Researcher: An arginine on a helix, with other arginines close by, marks the site on our target, an AlpA family transcriptional regulator from Alphaproteobacteria.

The target sequence is: MADAAAAPGSAGADAPLVIRPGDRLIDLKEVKARTSLSTATIYRRRGRTFPRSYPISESRVAWLQSDVDRWIQEQISKGQ

The starting antibody Fv is: VH: QVQLVQSGGGVVQPGRSLKLSCLASGYISDDDALNWVKQRPGRGLEWIGRIDLEDDYIHYNQDFKDRFTISRDKSKNTLYLQMNSLRPEDTAVYYCAREDDIGIADWGQGTLVTVSS VL: DIQMTQSPSTLSASVGDRVTITCKASENIVDLLSWYQQKPGKAPKLLIYGASNLYTGVPSRFSGSGSGTDFTLTISSLQPDDFATYYCGQTYNVPLTFGQGTKVEVK

Folding the sequences together gives this model.
Amino acid sequence: MADAAAAPGSAGADAPLVIRPGDRLIDLKEVKARTSLSTATIYRRRGRTFPRSYPISESRVAWLQSDVDRWIQEQISKGQ
Amino acid sequence: QVQLVQSGGGVVQPGRSLKLSCLASGYISDDDALNWVKQRPGRGLEWIGRIDLEDDYIHYNQDFKDRFTISRDKSKNTLYLQMNSLRPEDTAVYYCAREDDIGIADWGQGTLVTVSS
Amino acid sequence: DIQMTQSPSTLSASVGDRVTITCKASENIVDLLSWYQQKPGKAPKLLIYGASNLYTGVPSRFSGSGSGTDFTLTISSLQPDDFATYYCGQTYNVPLTFGQGTKVEVK
Repeated sequence: MADAAAAPGSAGADAPLVIRPGDRLIDLKEVKARTSLSTATIYRRRGRTFPRSYPISESRVAWLQSDVDRWIQEQISKGQ
Repeated sequence: QVQLVQSGGGVVQPGRSLKLSCLASGYISDDDALNWVKQRPGRGLEWIGRIDLEDDYIHYNQDFKDRFTISRDKSKNTLYLQMNSLRPEDTAVYYCAREDDIGIADWGQGTLVTVSS
Repeated sequence: DIQMTQSPSTLSASVGDRVTITCKASENIVDLLSWYQQKPGKAPKLLIYGASNLYTGVPSRFSGSGSGTDFTLTISSLQPDDFATYYCGQTYNVPLTFGQGTKVEVK
């Protein structure tokens, strides 16, 4: 699931995935339940104004729960 | 129920510019996006790009990015497509389309652009 | 870019026929696949979204199935109003892309 670490000096490569203890992958259904966003909105904004997704099989994607929770916190802070 | 009313087409010479308009009426959410789609005569659909209404971020099809610019005027609820350095292959019907929580459901009536000497 | 390939390009059919059109994506698009109907001089109309969901007002003879890369649109009993061109389109990644179209014409 984690990308192979990029060789030193690789330009433009994504940073390695960092997983903290207790983190987990959550599927689209759970992302929608947590955020109240639609499927279309999630896919349109992922990797930009919404956390990136990760492929977990040929027909499924997932998100890191910590990324989604951080995004939620950021939305609450904006509404202040 | 959203209505998209398009205008600004016509016949122009190669090398000229043209600005297409798409007036949106009815409910438009900041969660929506507005798209431009090209259809050459007798051909399929080709996506030009979209503007996400949350933050006005624009995604372009790289084939169009050098000559076409998407913008909008929030006060007029109008989406624009600025087309520069027009070529004969730009002859097409251009659609604006609203993208909401299910995908792209609402389409304008289309605007014909003819680029001819 | 995700290439969308429809089959067949043209289909001759009669009223009452069962019509099946396929759409293949060059990479996994989960279920972010829509089907559109277009008649000459008109804008496309959404029929199916999310691979299998019938859009409001679309007759129940239309159905969609599939996920991942292989998708199917079915018209269970073709009606006179169904002679048109059909497109699949994906909204999984930019650039958004469409199939080349399938023209359904009278036999």

Numbering runs sequentially along each chain, without an antibody numbering scheme. How are the mutants compared?

Modeller: Each is compared with the template, the best design so far. All structures, and all verdicts on whether binding rises, falls or holds, are computed rather than measured.

Researcher: What happens with VH D52A in CDR-H2 and VL Y92F in CDR-L3?

Modeller: The starting design has no reliable placement on the target, so neither original residue has contacts to describe. Predicted affinity is about the same, and the template stays. Removing a carboxylate and a hydroxyl leaves the placement unresolved.

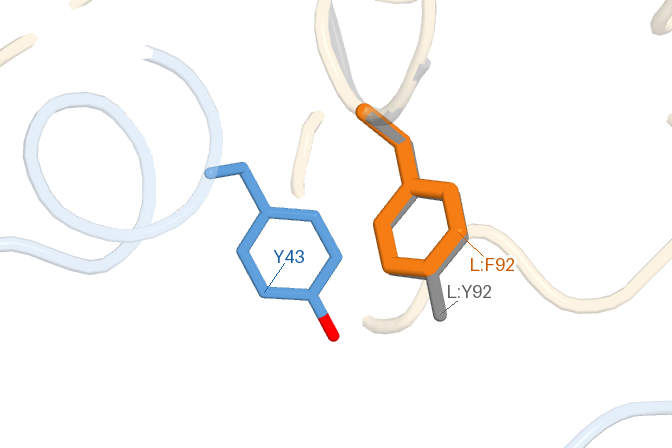
VL Y92F near target Tyr43, with the old binder laid onto the new pose; close-ups show old side chains in gray, new ones in orange and target residues in blue. These views use one predicted model apiece and draw its polar contacts as dashes; the text follows the consensus of the predictions, so the two can differ.

Researcher: And VH D52K with VH Y57A?

Modeller: Neither CDR-H2 residue has an assignable partner. This mutant has lower predicted affinity. It reverses a charge and removes a ring, but it too lacks a dependable pose, so contacts cannot explain the drop.

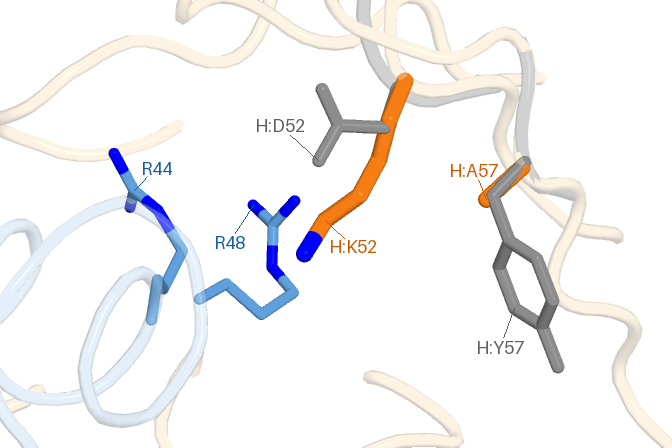
VH D52K and Y57A near target Arg44 and Arg48, with the old binder laid onto the new pose.

Researcher: What about VH A33Q in CDR-H1 and VH D101T in CDR-H3?

Modeller: Again the original contacts are unknown. Predicted affinity comes out lower. The antibody still cannot be placed with confidence, leaving the cause open.

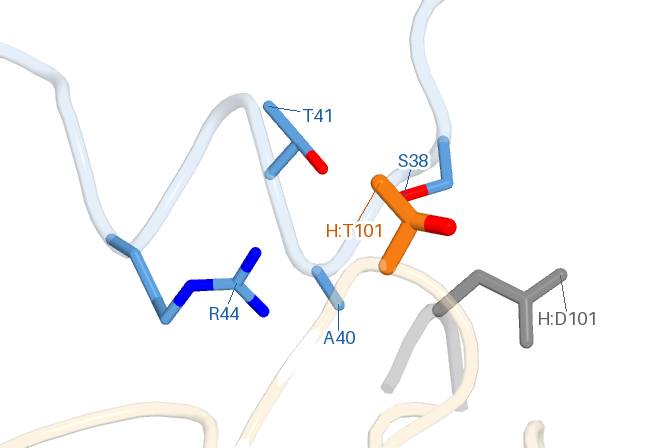
VH D101T with target Ser38, Ala40, Thr41 and Arg44.

Researcher: How about VL V30I in CDR-L1 with VL Y92K?

Modeller: The valine and tyrosine have no established contacts either. Predicted affinity is far higher, and this mutant becomes the template. A credible pose emerges, with VL Ile30 and Lys92 both against target Tyr43. The larger isoleucine and the lysine's hydrocarbon stem plausibly suit that ring, though neither mutation can be credited alone.

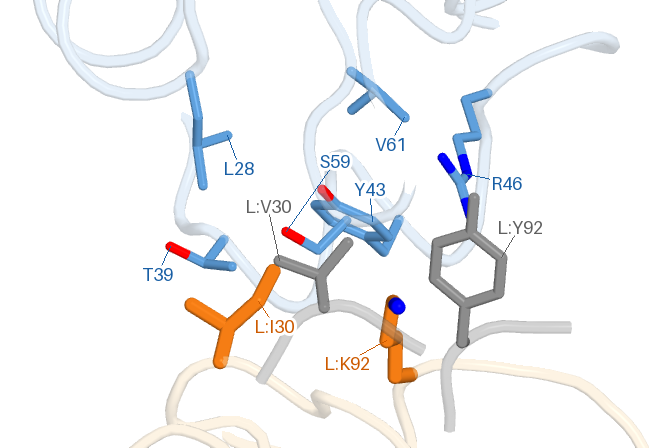
VL V30I and Y92K with target Leu28, Thr39, Tyr43, Arg46, Ser59 and Val61.

Researcher: What do VH D52E and VH E99K do?

Modeller: VH Asp52 lies against target Arg44 and Arg48 and forms salt bridges with them, while VH Glu99 in CDR-H3 also pairs with Arg44. The mutant's predicted affinity is lower. VH Glu52 keeps its bridges, but VH Lys99 brings a positive charge against target Arg44, the likely cost. Nearby contacts shift too: VH Ala33 leaves target Arg44, and VH Asp101 trades its backbone hydrogen bond to target Ser38 for other hydrogen bonds to Ser38 and Thr41.

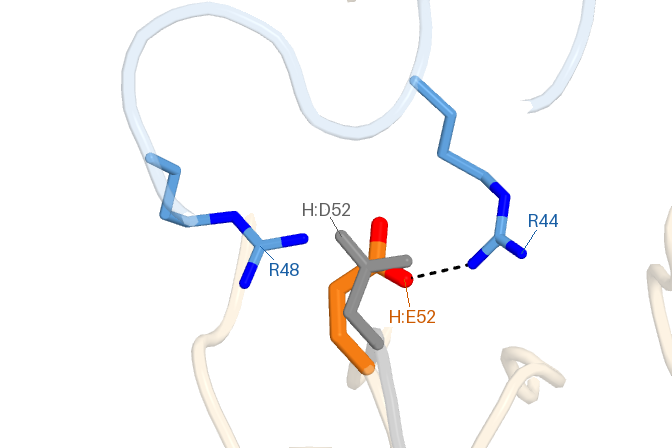
VH D52E with target Arg44 and Arg48.

Researcher: And VH D31W with VL K92Y?

Modeller: VH Asp31 in CDR-H1 makes a backbone hydrogen bond to target Arg44 and rests on target Arg45 in a salt bridge. VL Lys92 contacts target Tyr43. Here predicted affinity is lower. The tryptophan keeps the backbone bond and meets target Leu37, Arg45 and Trp71, but that packing may not repay the lost bridge. The restored tyrosine still contacts target Tyr43, so the pose does not strictly need the lysine.

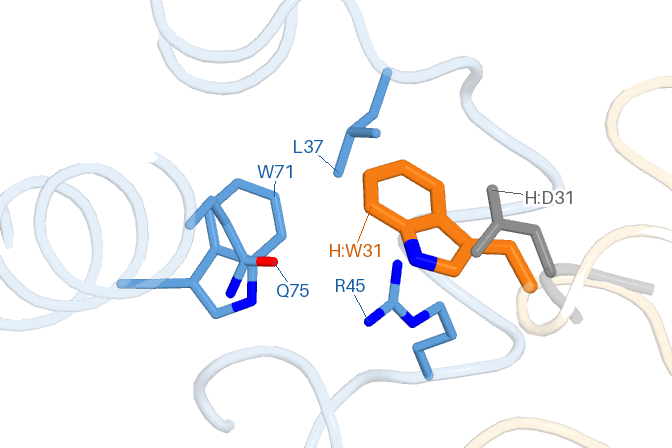
VH D31W with target Leu37, Arg45, Trp71 and Gln75.

Researcher: What about VH E99D and VL I30P?

Modeller: VH Glu99 pairs with target Arg44, and VL Ile30 leans on target Tyr43. Predicted affinity is far lower, and the pose becomes unreliable. A shorter acid may not reach the arginine, or proline may distort CDR-L1.

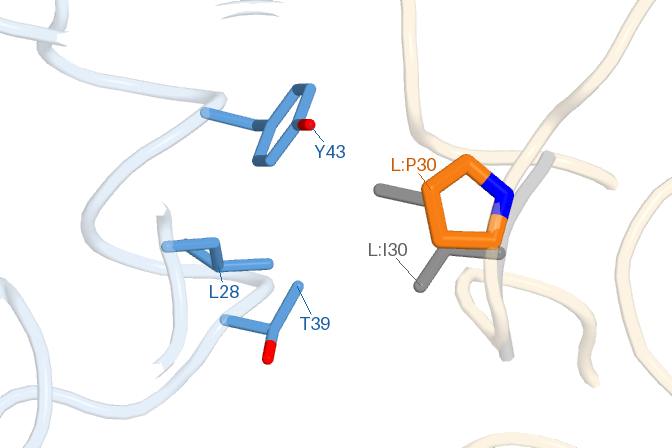
VL I30P with target Leu28, Thr39 and Tyr43.

Researcher: How do VL D31Y and VL L32W fare?

Modeller: In CDR-L1, VL Asp31 only grazes target Thr39, whereas VL Leu32 nestles against target Thr39, Ala40 and Tyr43. The pair gives much lower predicted affinity, with no trustworthy placement. Tryptophan may be too bulky for the leucine's space, though the tyrosine could contribute.

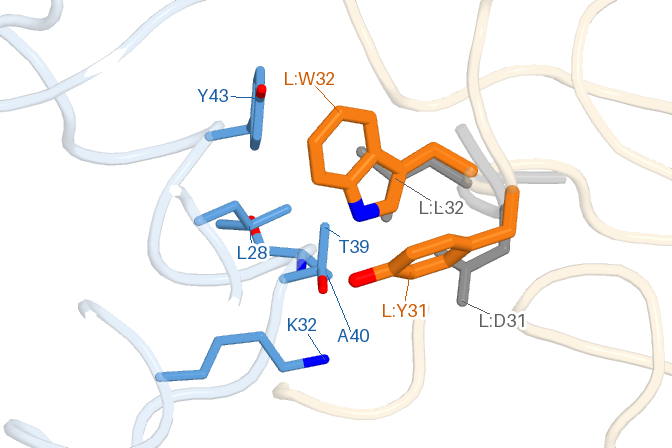
VL D31Y and L32W laid onto the template's pose, with target Leu28, Lys32, Thr39, Ala40 and Tyr43.

Researcher: And VH D31P with VL D31M?

Modeller: VH Asp31 has its backbone bond to target Arg44 and its bridge to Arg45, while VL Asp31 skims target Thr39. Predicted affinity ends up far lower, and no new contacts can be assigned. Proline removes the charge and restricts the backbone, either of which could matter, and the methionine's share is unknown.

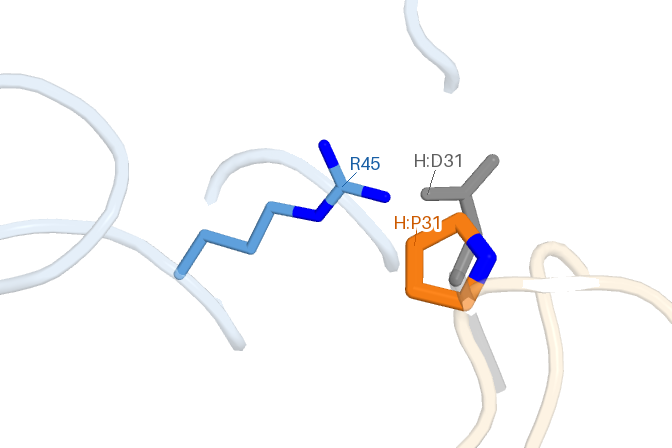
VH D31P with target Arg45.

Researcher: What comes of VH Y57L and VH D100V?

Modeller: VH Tyr57 lies against target Arg48, and VH Asp100 in CDR-H3 brushes target Arg44. This mutant is far lower in predicted affinity and has no settled pose. An aromatic ring can interact with arginine's flat, charged end in a way leucine cannot, which may be part of the reason. Valine could also disturb CDR-H3.

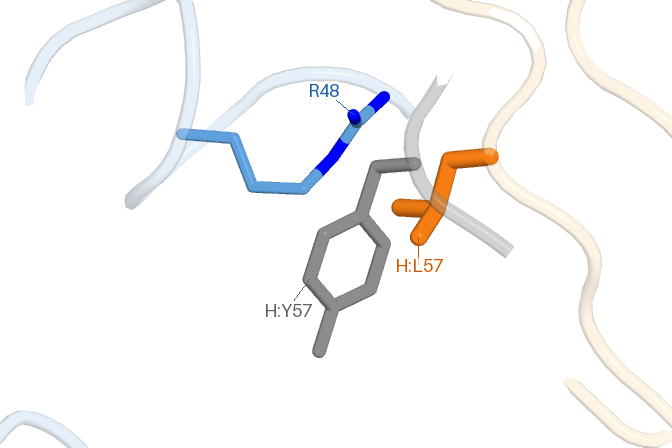
VH Y57L with target Arg48.

Researcher: How about VH D52P with VL D31R?

Modeller: VH Asp52 bridges target Arg44 and Arg48, and VL Asp31 sits at the edge of target Thr39. Predicted affinity is much lower, with the placement uncertain. Losing both acids and adding an arginine probably suits this basic site poorly, and proline may bend CDR-H2.

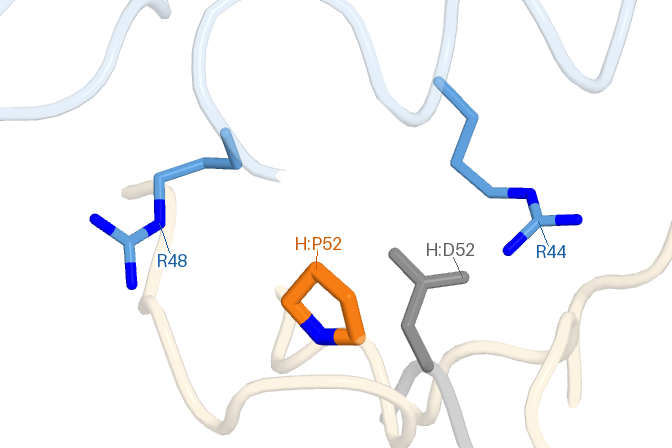
VH D52P with target Arg44 and Arg48.

Researcher: And VH D100N with VL N93D?

Modeller: VH Asp100 has only slight contact with target Arg44, as does VL Asn93 in CDR-L3 with target Arg46. Predicted affinity is higher, so both mutations enter the template. VL Asp93 forms a salt bridge with target Arg46, while VH Asn100 has no lasting contact. In effect a negative charge moves to where it has a partner, the likely benefit, although the mutations are not separated.

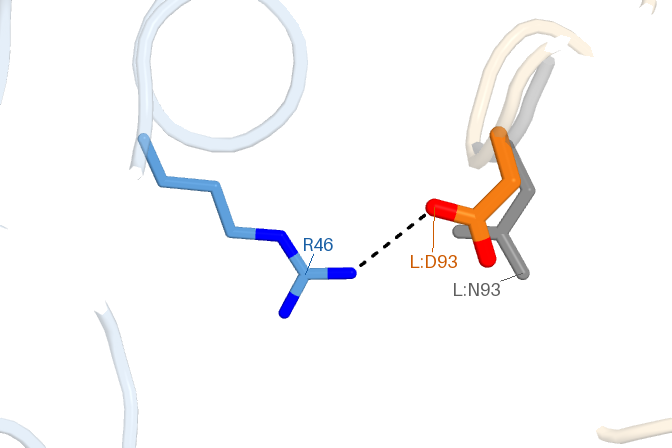
VL N93D with target Arg46.

Researcher: What do VH Y57K and VL D93T do?

Modeller: VH Tyr57 rests on target Arg48, and VL Asp93 holds that new bridge to target Arg46. The result is far lower predicted affinity. The lysine still lies against target Arg48, the threonine makes no consistent contact, and VH Arg50 now sits close to target Arg44. A lost bridge and crowded positive charges probably act together.

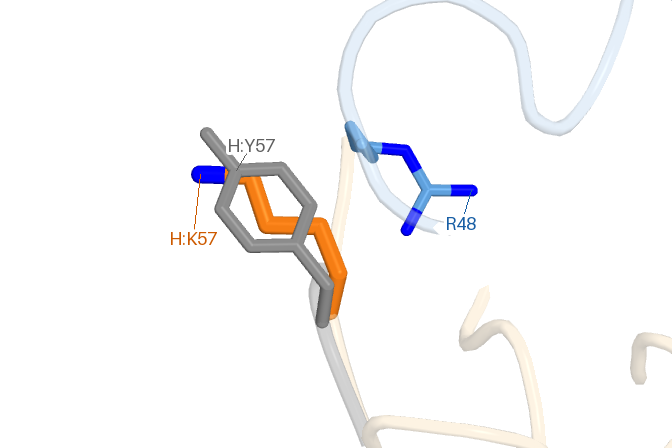
VH Y57K with target Arg48.

Researcher: What about VH D31Y and VH D55E?

Modeller: VH Asp31 bridges target Arg45 and has its backbone bond to Arg44. VH Asp55 in CDR-H2 bridges target Arg48 and touches Thr49. Predicted affinity is lower for this pair. The glutamate preserves its predecessor's contacts. The tyrosine lies on target Arg45, with backbone hydrogen bonds to Arg44 and Arg45 and a hydrogen bond to Gln75. As with tryptophan, added contacts seem not to replace the salt bridge, though VH Arg50 also nears target Arg44.

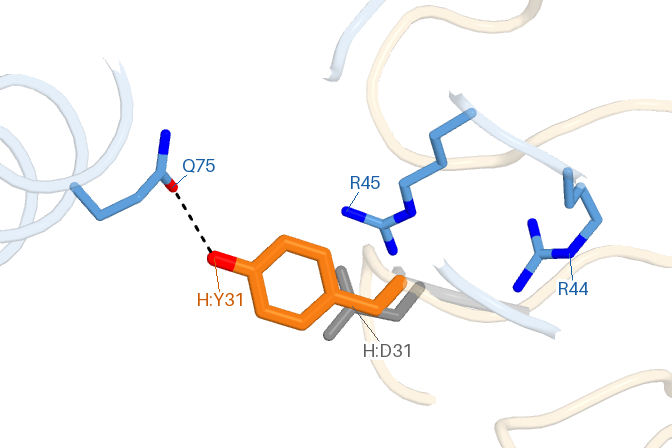
VH D31Y with target Arg44, Arg45 and Gln75.

Researcher: And VH A105V in CDR-H3 with VL T91I in CDR-L3?

Modeller: Neither original residue touches the target consistently. This mutant has higher predicted affinity and becomes the template. VL Ile91 just reaches target Ala40, VH Val105 makes no stable contact, and VH Arg50 comes near the like-charged target Arg44. These contacts do not explain the gain. The larger hydrophobic side chains might steady the loops.

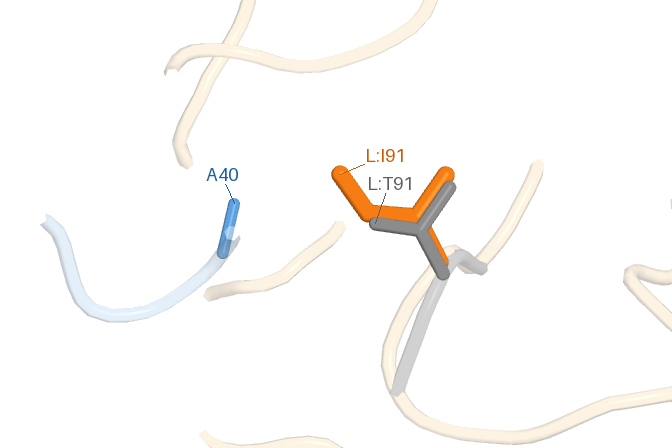
VL T91I with target Ala40.

Researcher: How do VH D101K and VL D31R fare?

Modeller: VH Asp101 has a backbone hydrogen bond to target Ser38, and VL Asp31 lightly touches target Thr39. Predicted affinity is far lower, and no reliable pose remains. Turning both acids into bases probably repels this arginine-rich surface.

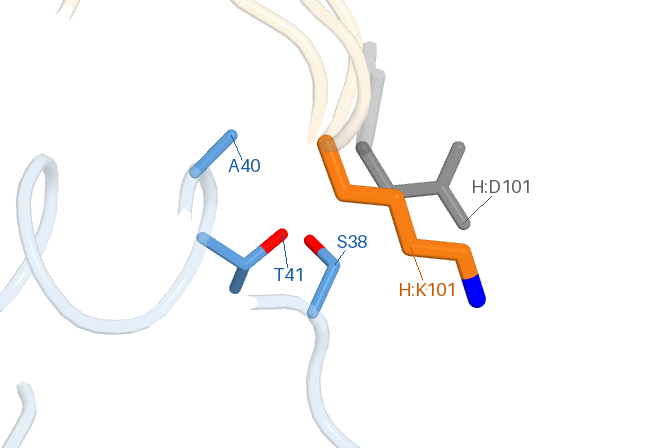
VH D101K laid onto the template's pose, with target Ser38, Ala40 and Thr41.

Researcher: Which design is best overall?

Modeller: It is the template carrying VH D100N and A105V with VL V30I, T91I, Y92K and N93D. Its predicted affinity is far higher than the starting design's, and its interface is modelled with moderate confidence.

Its sequences are: VH: QVQLVQSGGGVVQPGRSLKLSCLASGYISDDDALNWVKQRPGRGLEWIGRIDLEDDYIHYNQDFKDRFTISRDKSKNTLYLQMNSLRPEDTAVYYCARENDIGIVDWGQGTLVTVSS VL: DIQMTQSPSTLSASVGDRVTITCKASENIIDLLSWYQQKPGKAPKLLIYGASNLYTGVPSRFSGSGSGTDFTLTISSLQPDDFATYYCGQIKDVPLTFGQGTKVEVK

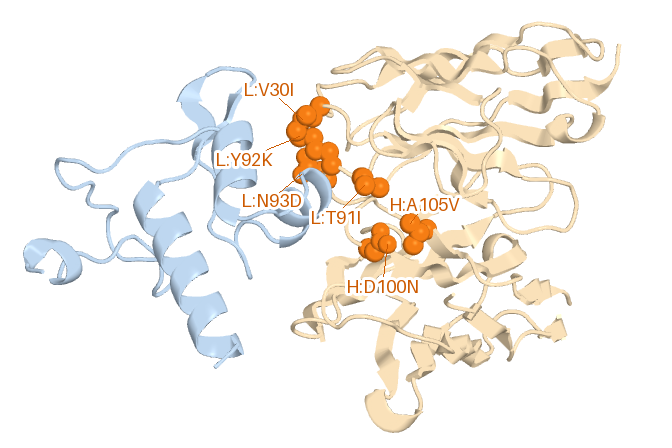
The whole final complex, with the target pale blue, the binder pale orange and side chains that differ from the start as orange spheres.

Researcher: What does this target want from a binder?

Modeller: The predictions favor acids placed to pair with its arginines: VH Asp52 and Glu99 for target Arg44, VH Asp31 and Glu54 for target Arg45, VL Asp93 for target Arg46, and VH Asp52 and Asp55 for target Arg48. They also favor aromatic VH Tyr57 against target Arg48 and hydrocarbon packing around target Tyr43, supplied by VL Ile30, Leu32 and probably the stem of Lys92. VH Asp101 adds a backbone hydrogen bond to target Ser38.

They argue against new positive charges beside the arginines, aromatics in place of VH Asp31, prolines at contacting loop positions, and extra bulk at VL Leu32. Every mutant replacing VL Asp31 also loses the pose, despite that residue's faint contact. Because the mutations all come in pairs, each preference at a single position remains an inference.